User: How can a nanobody grip a site where hydrophobic side chains lie among charged ones, and any polar group it buries needs a new partner? The target is the glutaredoxin domain of human thioredoxin reductase 3.

Target: RRHLVGLIERSRVVIFSKSYCPHSTRVKELFSSLGVECNVLELDQVDDGARVQEVLSEITNQKTVPNIFVNKVHVGGCDQTFQAYQSGLLQKLLQEDLAYD

Starting nanobody: EVQLVESGGRLVRTGGSLRLSCAASGYTRSLAVSGWFRQAPGKEREVVAAILGRIDATWYADSVKGRFTISRDNAKNTVYLQMNSLKPEDTAVYYCARARLGFLFSPKEDDYDYWGQGTQVTVSS

Predicted complex (target, then binder):
């Protein structure tokens, strides 16, 4: 739990995904098209992936993948990420300076 | 523990202005979103405004757009709701709320971790 929050706090983009999920792939491709490096955790490829997903559900009220954070902000899943992109909010989040303090 | 205290609610006339304040104490550095909710008599509590503080992204309910402004003062750890052109239908108890994690869409009560006790705003005809 503390480990997850630390990852979210220090990463520009964190995508909790599963390697076979087409929605997760769409989101990764969106960030790639923007030239944004992502910290991706493939929950189907780690021993404690199911536990990580449970903790994410407790923190965010989201049980699904992809589960996306940008600069400490929970954006949501695939649909929400694309909505943020279309509205310009995703781009504003990406411009946030993580080097504060 | 985080404590939120609203202030500034009072009786005002239609067309008047009022600024609500929400001071936070305790651990506050990682609180990413501030929001204002209101509950009118006989109605469900609704989101009025929210601000994602580090990028100043704001969201407003359609009923208050152009009239209300959410803002924050990070040095004082205080969030404000400036309410202008007040109408009788703005009469409600106003609550501030804060969340540890930021979120962009559909700020719902369940997304907020900390709540104030509420301050009454009454707008007379």
């Amino acid at each position: 739990r503390r480990h997850l929050v630390g990852l979210i706090e220090r990463s520009r983009v964190v995508i909790f995904s599963k390697s076979y999920c087409p929605h997760s792939t769409r989101v990764k491709e969106l960030f790639s098209s923007l030239g944004v490096e992502c910290n991706v955790l493939e929950l189907d490829q780690v021993d404690d992936g199911a536990r990580v997903q449970e903790v994410l559900s407790e923190i965010t009220n989201q049980k699904t993948v992809p589960n996306i954070f940008v600069n400490k902000v929970h954006v949501g899943g695939c649909d929400q990420t694309f909505q943020a992109y279309q509205s310009g909010l995703l781009q504003k989040l990406l411009q946030e300076d993580l080097a504060y303090d | 523990e985080v404590q939120l205290v609203e202030s500034g609610g009072r009786l005002v006339r239609t067309g008047g202005s009022l600024r609500l304040s929400c001071a936070a104490s305790g651990y506050t550095r990682s609180l990413a979103v501030s929001g204002w909710f209101r509950q009118a008599p006989g109605k469900e509590r609704e989101v009025v405004a929210a601000i994602l503080g580090r990028i100043d992204a704001t969201w407003y309910a359609d009923s208050v757009k152009g009239r209300f402004t959410i803002s924050r003062d990070n040095a004082k750890n205080t969030v404000y709701l400036q309410m202008n052109s007040l109408k009788p239908e703005d009469t409600a108890v106003y609550y501030c709320a804060r969340a540890r994690l930021g979120f962009l869409f559909s700020p719902k009560e369940d997304d907020y971790d900390y709540w104030g006790q509420g301050t009454q705003v009454t707008v007379s005809s």

Expert: It has to cover nonpolar surface while making up for the hydrogen bonds lost to water. Every complex here is a computed model, so the outcomes are predictions rather than measurements. Numbering is sequential along each chain, with no antibody scheme.

User: What does Arg29Thr/Arg54Ile/Leu104Ala do to the nanobody?

Expert: It scores just as poorly as the start, which remains the working design. The replacements remove positive charges from CDR1 and CDR2 and shorten a CDR3 leucine. Neither sequence is placed reliably on the target, so their contacts cannot be compared.

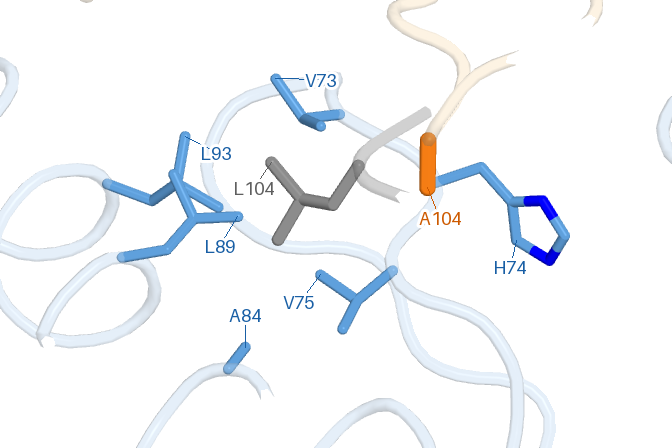
Leu104Ala is shown with the old side chain gray, the new one orange, and target residues including Val73, Val75 and Leu89 blue. Dashes in these pictures mark polar contacts in a single prediction; the text goes by what most predictions agree on, which may be fewer bonds.

User: And Arg29Ser/Gly102Ala/Phe105Glu?

Expert: The score is equally poor. Removing a CDR1 arginine while adding a methyl group and an acid to CDR3 still yields no credible binding mode.

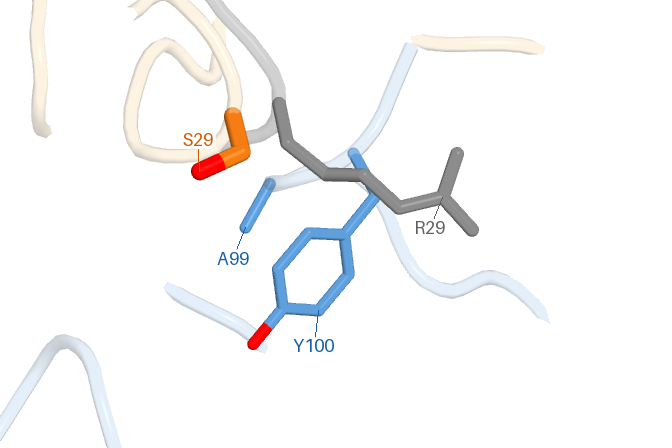
Arg29Ser appears near target Ala99 and Tyr100, with the old binder laid onto the new pose.

User: What about Val33Tyr alone?

Expert: This candidate is superior by the score and becomes the working design. The nanobody now has a defined position, yet Tyr33, in CDR1, makes no consistent target contact. The larger ring may support the binding loops, but that is an inference.

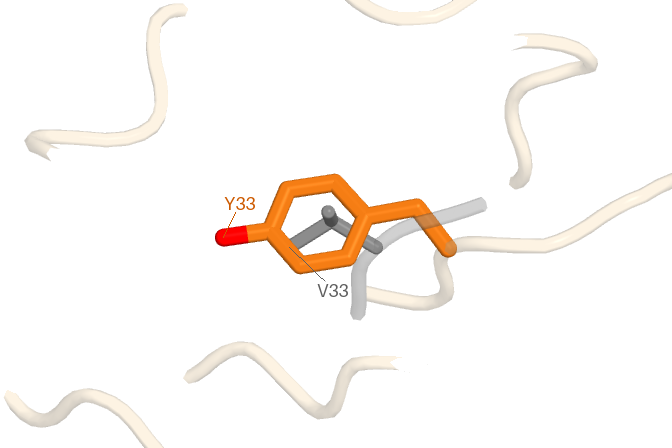
Val33Tyr is shown with no target residue close enough to draw.

User: How does Gly53Arg/Ile55Val/Lys108Arg fare?

Expert: It scores about the same and is not kept. In CDR2, Arg53 gains a salt bridge to target Asp101, while position 55 trades target Leu93 and Glu96 for Leu89, keeping Lys92. In CDR3, Lys108 only grazes target Asn61, whereas arginine rests against it and hydrogen-bonds to the Ile59 backbone. Added contacts need not bring a net gain.

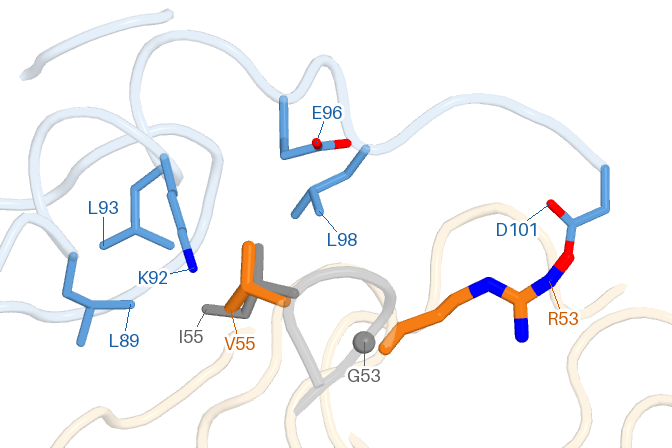
Ile55Val/Gly53Arg is shown with target residues including Leu89, Lys92 and Asp101.

User: What comes of Ala32Pro/Ile55Val/Arg100Val?

Expert: The score is essentially level, so the working design stays. Pro32 in CDR1 newly brushes target Lys72, and Val55 loses target Leu93. In CDR3, Val100 sits against target Glu9, replacing arginine's faint contacts with Val5, Glu9 and Lys72.

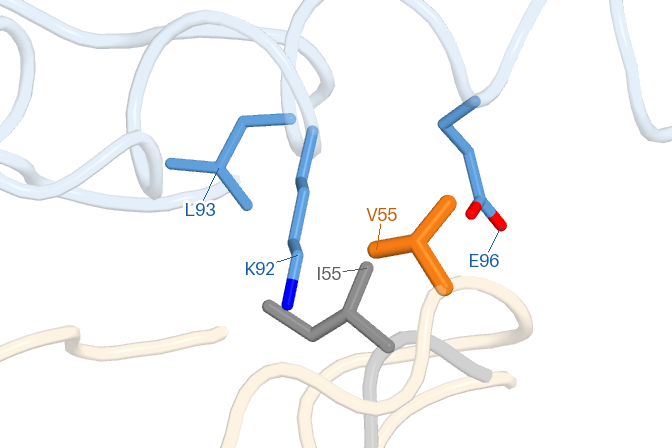
Ile55Val appears beside target Lys92, Leu93 and Glu96.

User: And Phe105Glu/Lys108Arg/Asp111Asn?

Expert: By the score it is superior, and all three CDR3 replacements carry forward. Position 105 gives up its contacts with target Gln80 and Gln83. Arg108 hydrogen-bonds to the backbone of target Ile59, which position 111 still only skims. Meanwhile, binder Leu104 settles against target Val73 and Leu89. The loop may fit this hydrophobic patch better, though no single replacement can take the credit.

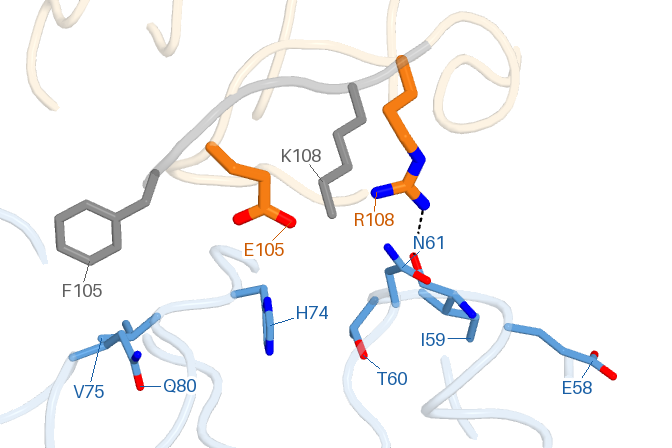
Lys108Arg/Phe105Glu is shown with target residues including Ile59, Asn61, His74 and Gln80.

User: What happens with Ser30Asn/Ile55Val/Gly102Ala?

Expert: The candidate is inferior by the score and is dropped. Ala102 keeps glycine's backbone hydrogen bonds to target Lys72 and His74 and adds contact with Val73, but binder Leu104 loses that same valine. Val55 shifts from target Lys92 and Leu93 to Gln95 and Glu96, and Asn30 gains a backbone hydrogen bond to target Asp101. The added methyl may nudge CDR3 out of place.

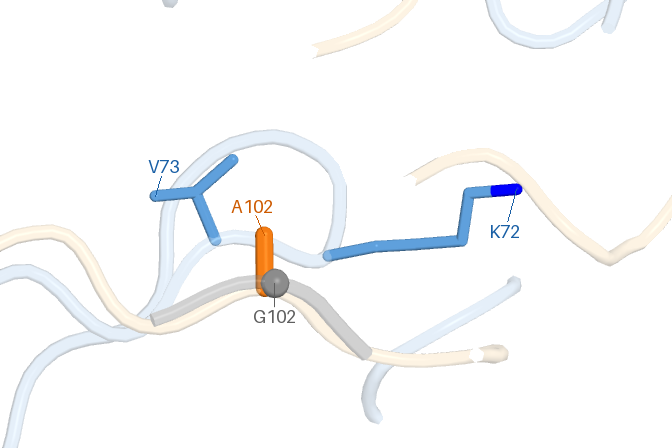
Gly102Ala appears beside target Lys72 and Val73.

User: What does Ser30Gly do?

Expert: It leaves the score about unchanged, and serine stays. A glancing CDR1 contact with target Lys72 and Tyr100 becomes one with Glu96 and Tyr100. Binder Arg29 gains a salt bridge to target Asp101, while binder Leu52 loses target Val73. The serine side chain seems to contribute little.

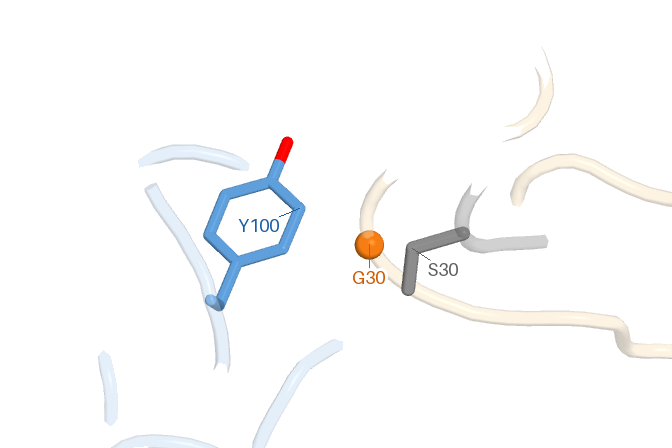
Ser30Gly is shown near target Tyr100.

User: How about Gly53Arg/Ala57Tyr/Asp110Ser?

Expert: Superior by the score, this becomes the working design. None of the old residues holds a lasting target contact. Now Arg53 pairs with target Asp101, and Tyr57 reaches from CDR2 to target Leu89, plausibly covering nonpolar surface that alanine cannot. Ser110 stays unengaged, but neighbouring Asn111 hydrogen-bonds to the target's Ile59 backbone. The individual contributions cannot be separated.

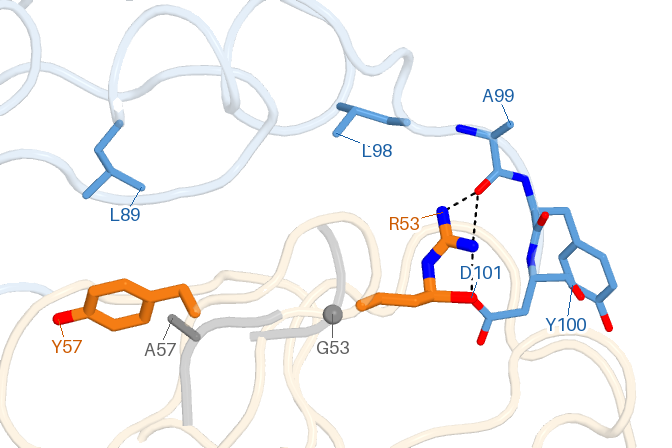
Gly53Arg/Ala57Tyr is shown with target residues including Leu89 and Asp101.

User: And Leu52Glu/Ile55Arg/Leu101Gln?

Expert: That set is far inferior by the score and is discarded, with no dependable placement left. In the working design, Leu52 lies against target Val73, Ile55 against Lys92 and Leu93, and CDR3's Leu101 against Val5, Ile8 and Lys72. Charged or polar replacements are probably costly to bury on this largely hydrocarbon surface.

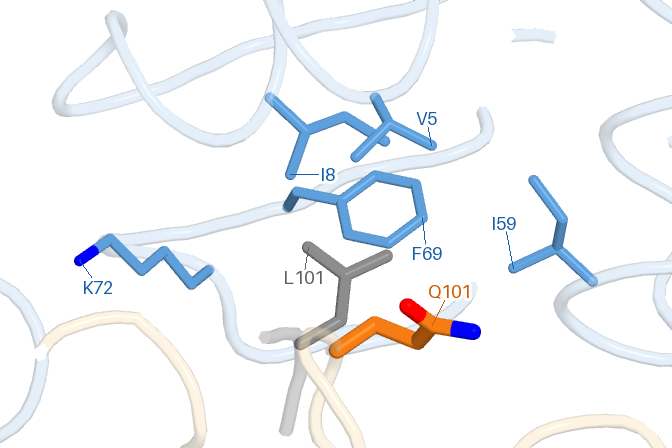
Leu101Gln appears among target Val5, Ile8, Ile59, Phe69 and Lys72.

User: What about Arg100Leu/Gly102Trp/Glu105Asn?

Expert: It too is inferior by a wide margin, and its position becomes uncertain. It removes Arg100, which by now contacts target Val5 and forms a salt bridge with Glu9. It also puts a bulky ring where Gly102 bonds to the target backbone, perhaps forcing the chains apart. Glu105 has only light contacts with target Thr60 and His74 to lose.

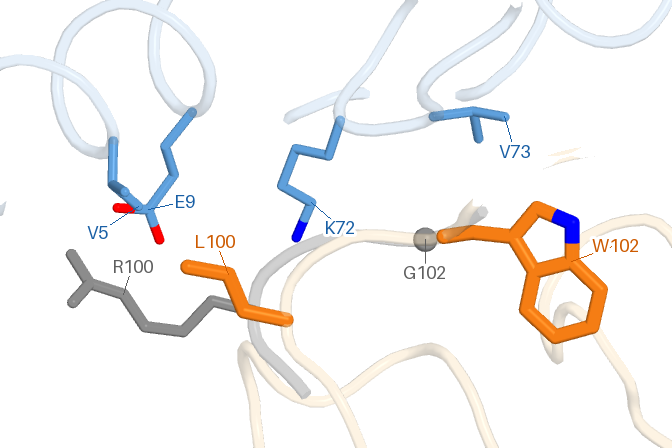
Gly102Trp/Arg100Leu is shown with target Val5, Glu9, Lys72 and Val73.

User: How does Arg29Pro/Gly102Ala/Asn111Gln compare?

Expert: The score rates it inferior, so nothing carries forward. Pro29 preserves contact with target Tyr100, but Gln111 loses the hydrogen bond to target Ile59. Ala102 again keeps its backbone bonds and meets target Val73, while binder Leu104 this time loses target Val75. The recurrence suggests that even a methyl here disturbs nearby packing.

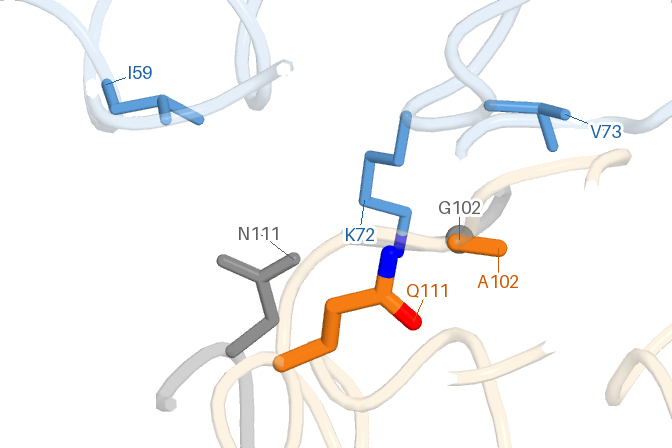
Gly102Ala/Asn111Gln appears with target Ile59, Lys72 and Val73.

User: And Ile55Val/Asp56Pro/Tyr112Phe?

Expert: This combination is superior by the score and is adopted. Val55 retains isoleucine's contacts with target Lys92 and Leu93, Pro56 newly grazes Lys92, and position 112 in CDR3 remains unengaged. The contacts do not explain the gain, although proline might stiffen CDR2 in a useful shape.

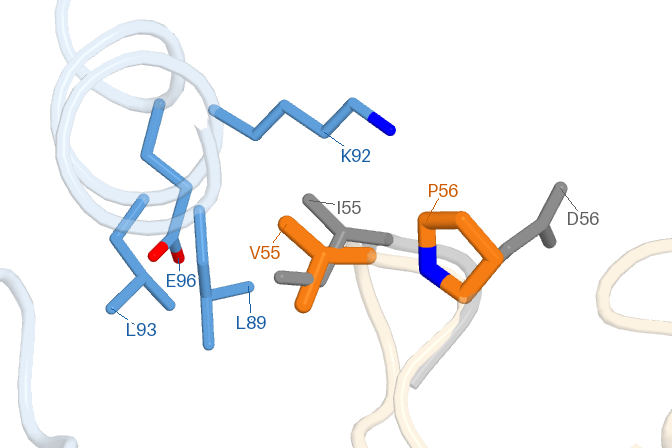
Ile55Val/Asp56Pro is shown with target Leu89, Lys92, Leu93 and Glu96.

User: What does Ser106Asp change?

Expert: The score hardly moves, and serine is retained. Neither side chain engages the target steadily from this CDR3 position, and contact shifts elsewhere bring no net benefit.

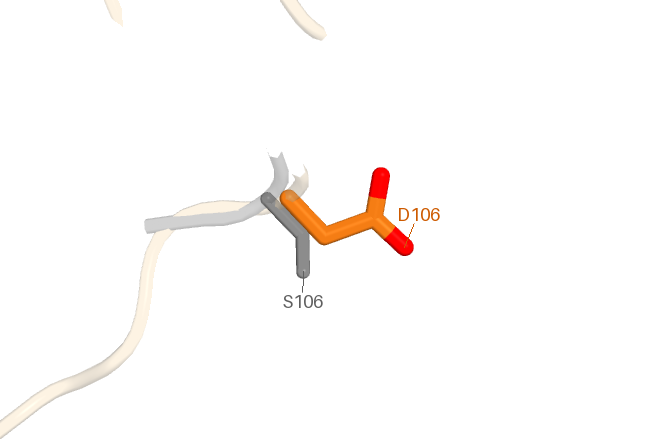
Ser106Asp is shown without target residues, as none is close enough.

User: What about Asn111Gln by itself?

Expert: It roughly ties with the working design and is not adopted. Asparagine hydrogen-bonds to target Arg1 and the Ile59 backbone, whereas the longer glutamine merely brushes Ile59. New salt bridges from binder Arg53 to target Asp97 and Asp101 may compensate. This hints that the earlier setback with Gln111 owes more to its companion replacements.

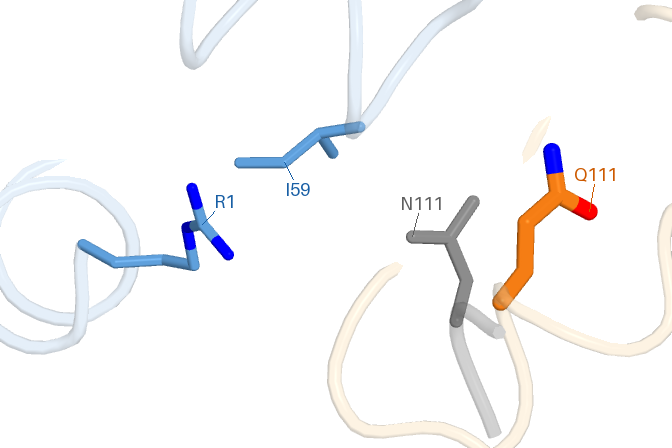
Asn111Gln appears beside target Arg1 and Ile59.

User: And Ser30His/Gly102Ile/Phe103Ser?

Expert: By the score it is far inferior, and it is rejected, with no trustworthy placement. In the working design, Ser30 makes a backbone hydrogen bond to target Lys72, and Phe103 rests on target Ile59 and His74. Serine removes that aromatic surface, while branched isoleucine at 102 probably obstructs the backbone pairing. Any of the three could contribute.

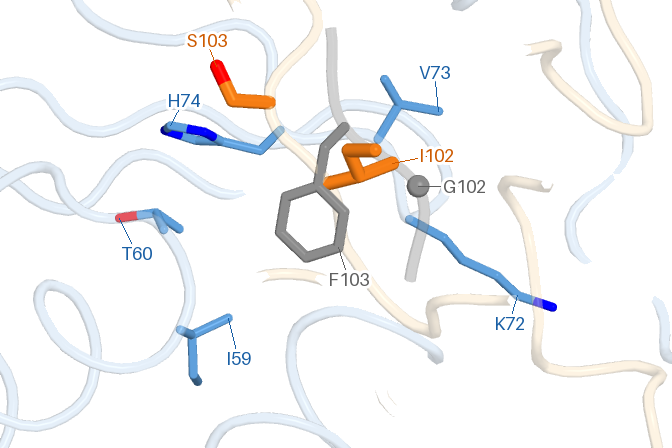
Phe103Ser/Gly102Ile is shown with target residues including Ile59, Lys72, Val73 and His74.

User: Which design is best overall?

Expert: The one carrying Val33Tyr/Gly53Arg/Ile55Val/Asp56Pro/Ala57Tyr/Phe105Glu/Lys108Arg/Asp110Ser/Asp111Asn/Tyr112Phe. It is far superior to the start by the score, and its interface is predicted with confidence.

Final nanobody: EVQLVESGGRLVRTGGSLRLSCAASGYTRSLAYSGWFRQAPGKEREVVAAILRRVPYTWYADSVKGRFTISRDNAKNTVYLQMNSLKPEDTAVYYCARARLGFLESPRESNFDYWGQGTQVTVSS

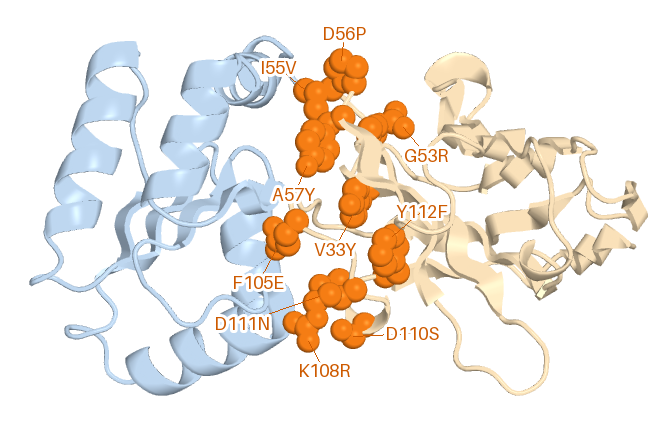
The final complex shows the target in pale blue and the binder in pale orange, with side chains that differ from the start as orange spheres.

User: So what does this target want from a binder?

Expert: The predictions favor a CDR3 whose backbone, at Gly102 and Leu104, pairs with that of target Lys72 and His74. Hydrophobic side chains surround those bonds: Leu101 on target Val5 and Ile8, Phe103 on target Ile59, and Leu104 on target Val73, Val75 and Leu89. CDR2 extends the cover with aliphatic residues at 52 and 55 and an aromatic at 57.

Around this core, the models favor matched polar partners: Arg100 for target Glu9, Glu105 for target His74, and the donors Arg108 and Asn111 for the target backbone at Glu58 and Ile59, though glutamine is tolerated at 111. Binder Tyr33 helps, apparently indirectly.

The predictions argue against enlarging Gly102 or making binder positions 52, 55, 101 and 103 polar, although that evidence comes from combined replacements. Extra salt bridges to the target's tail do not reliably improve predicted binding.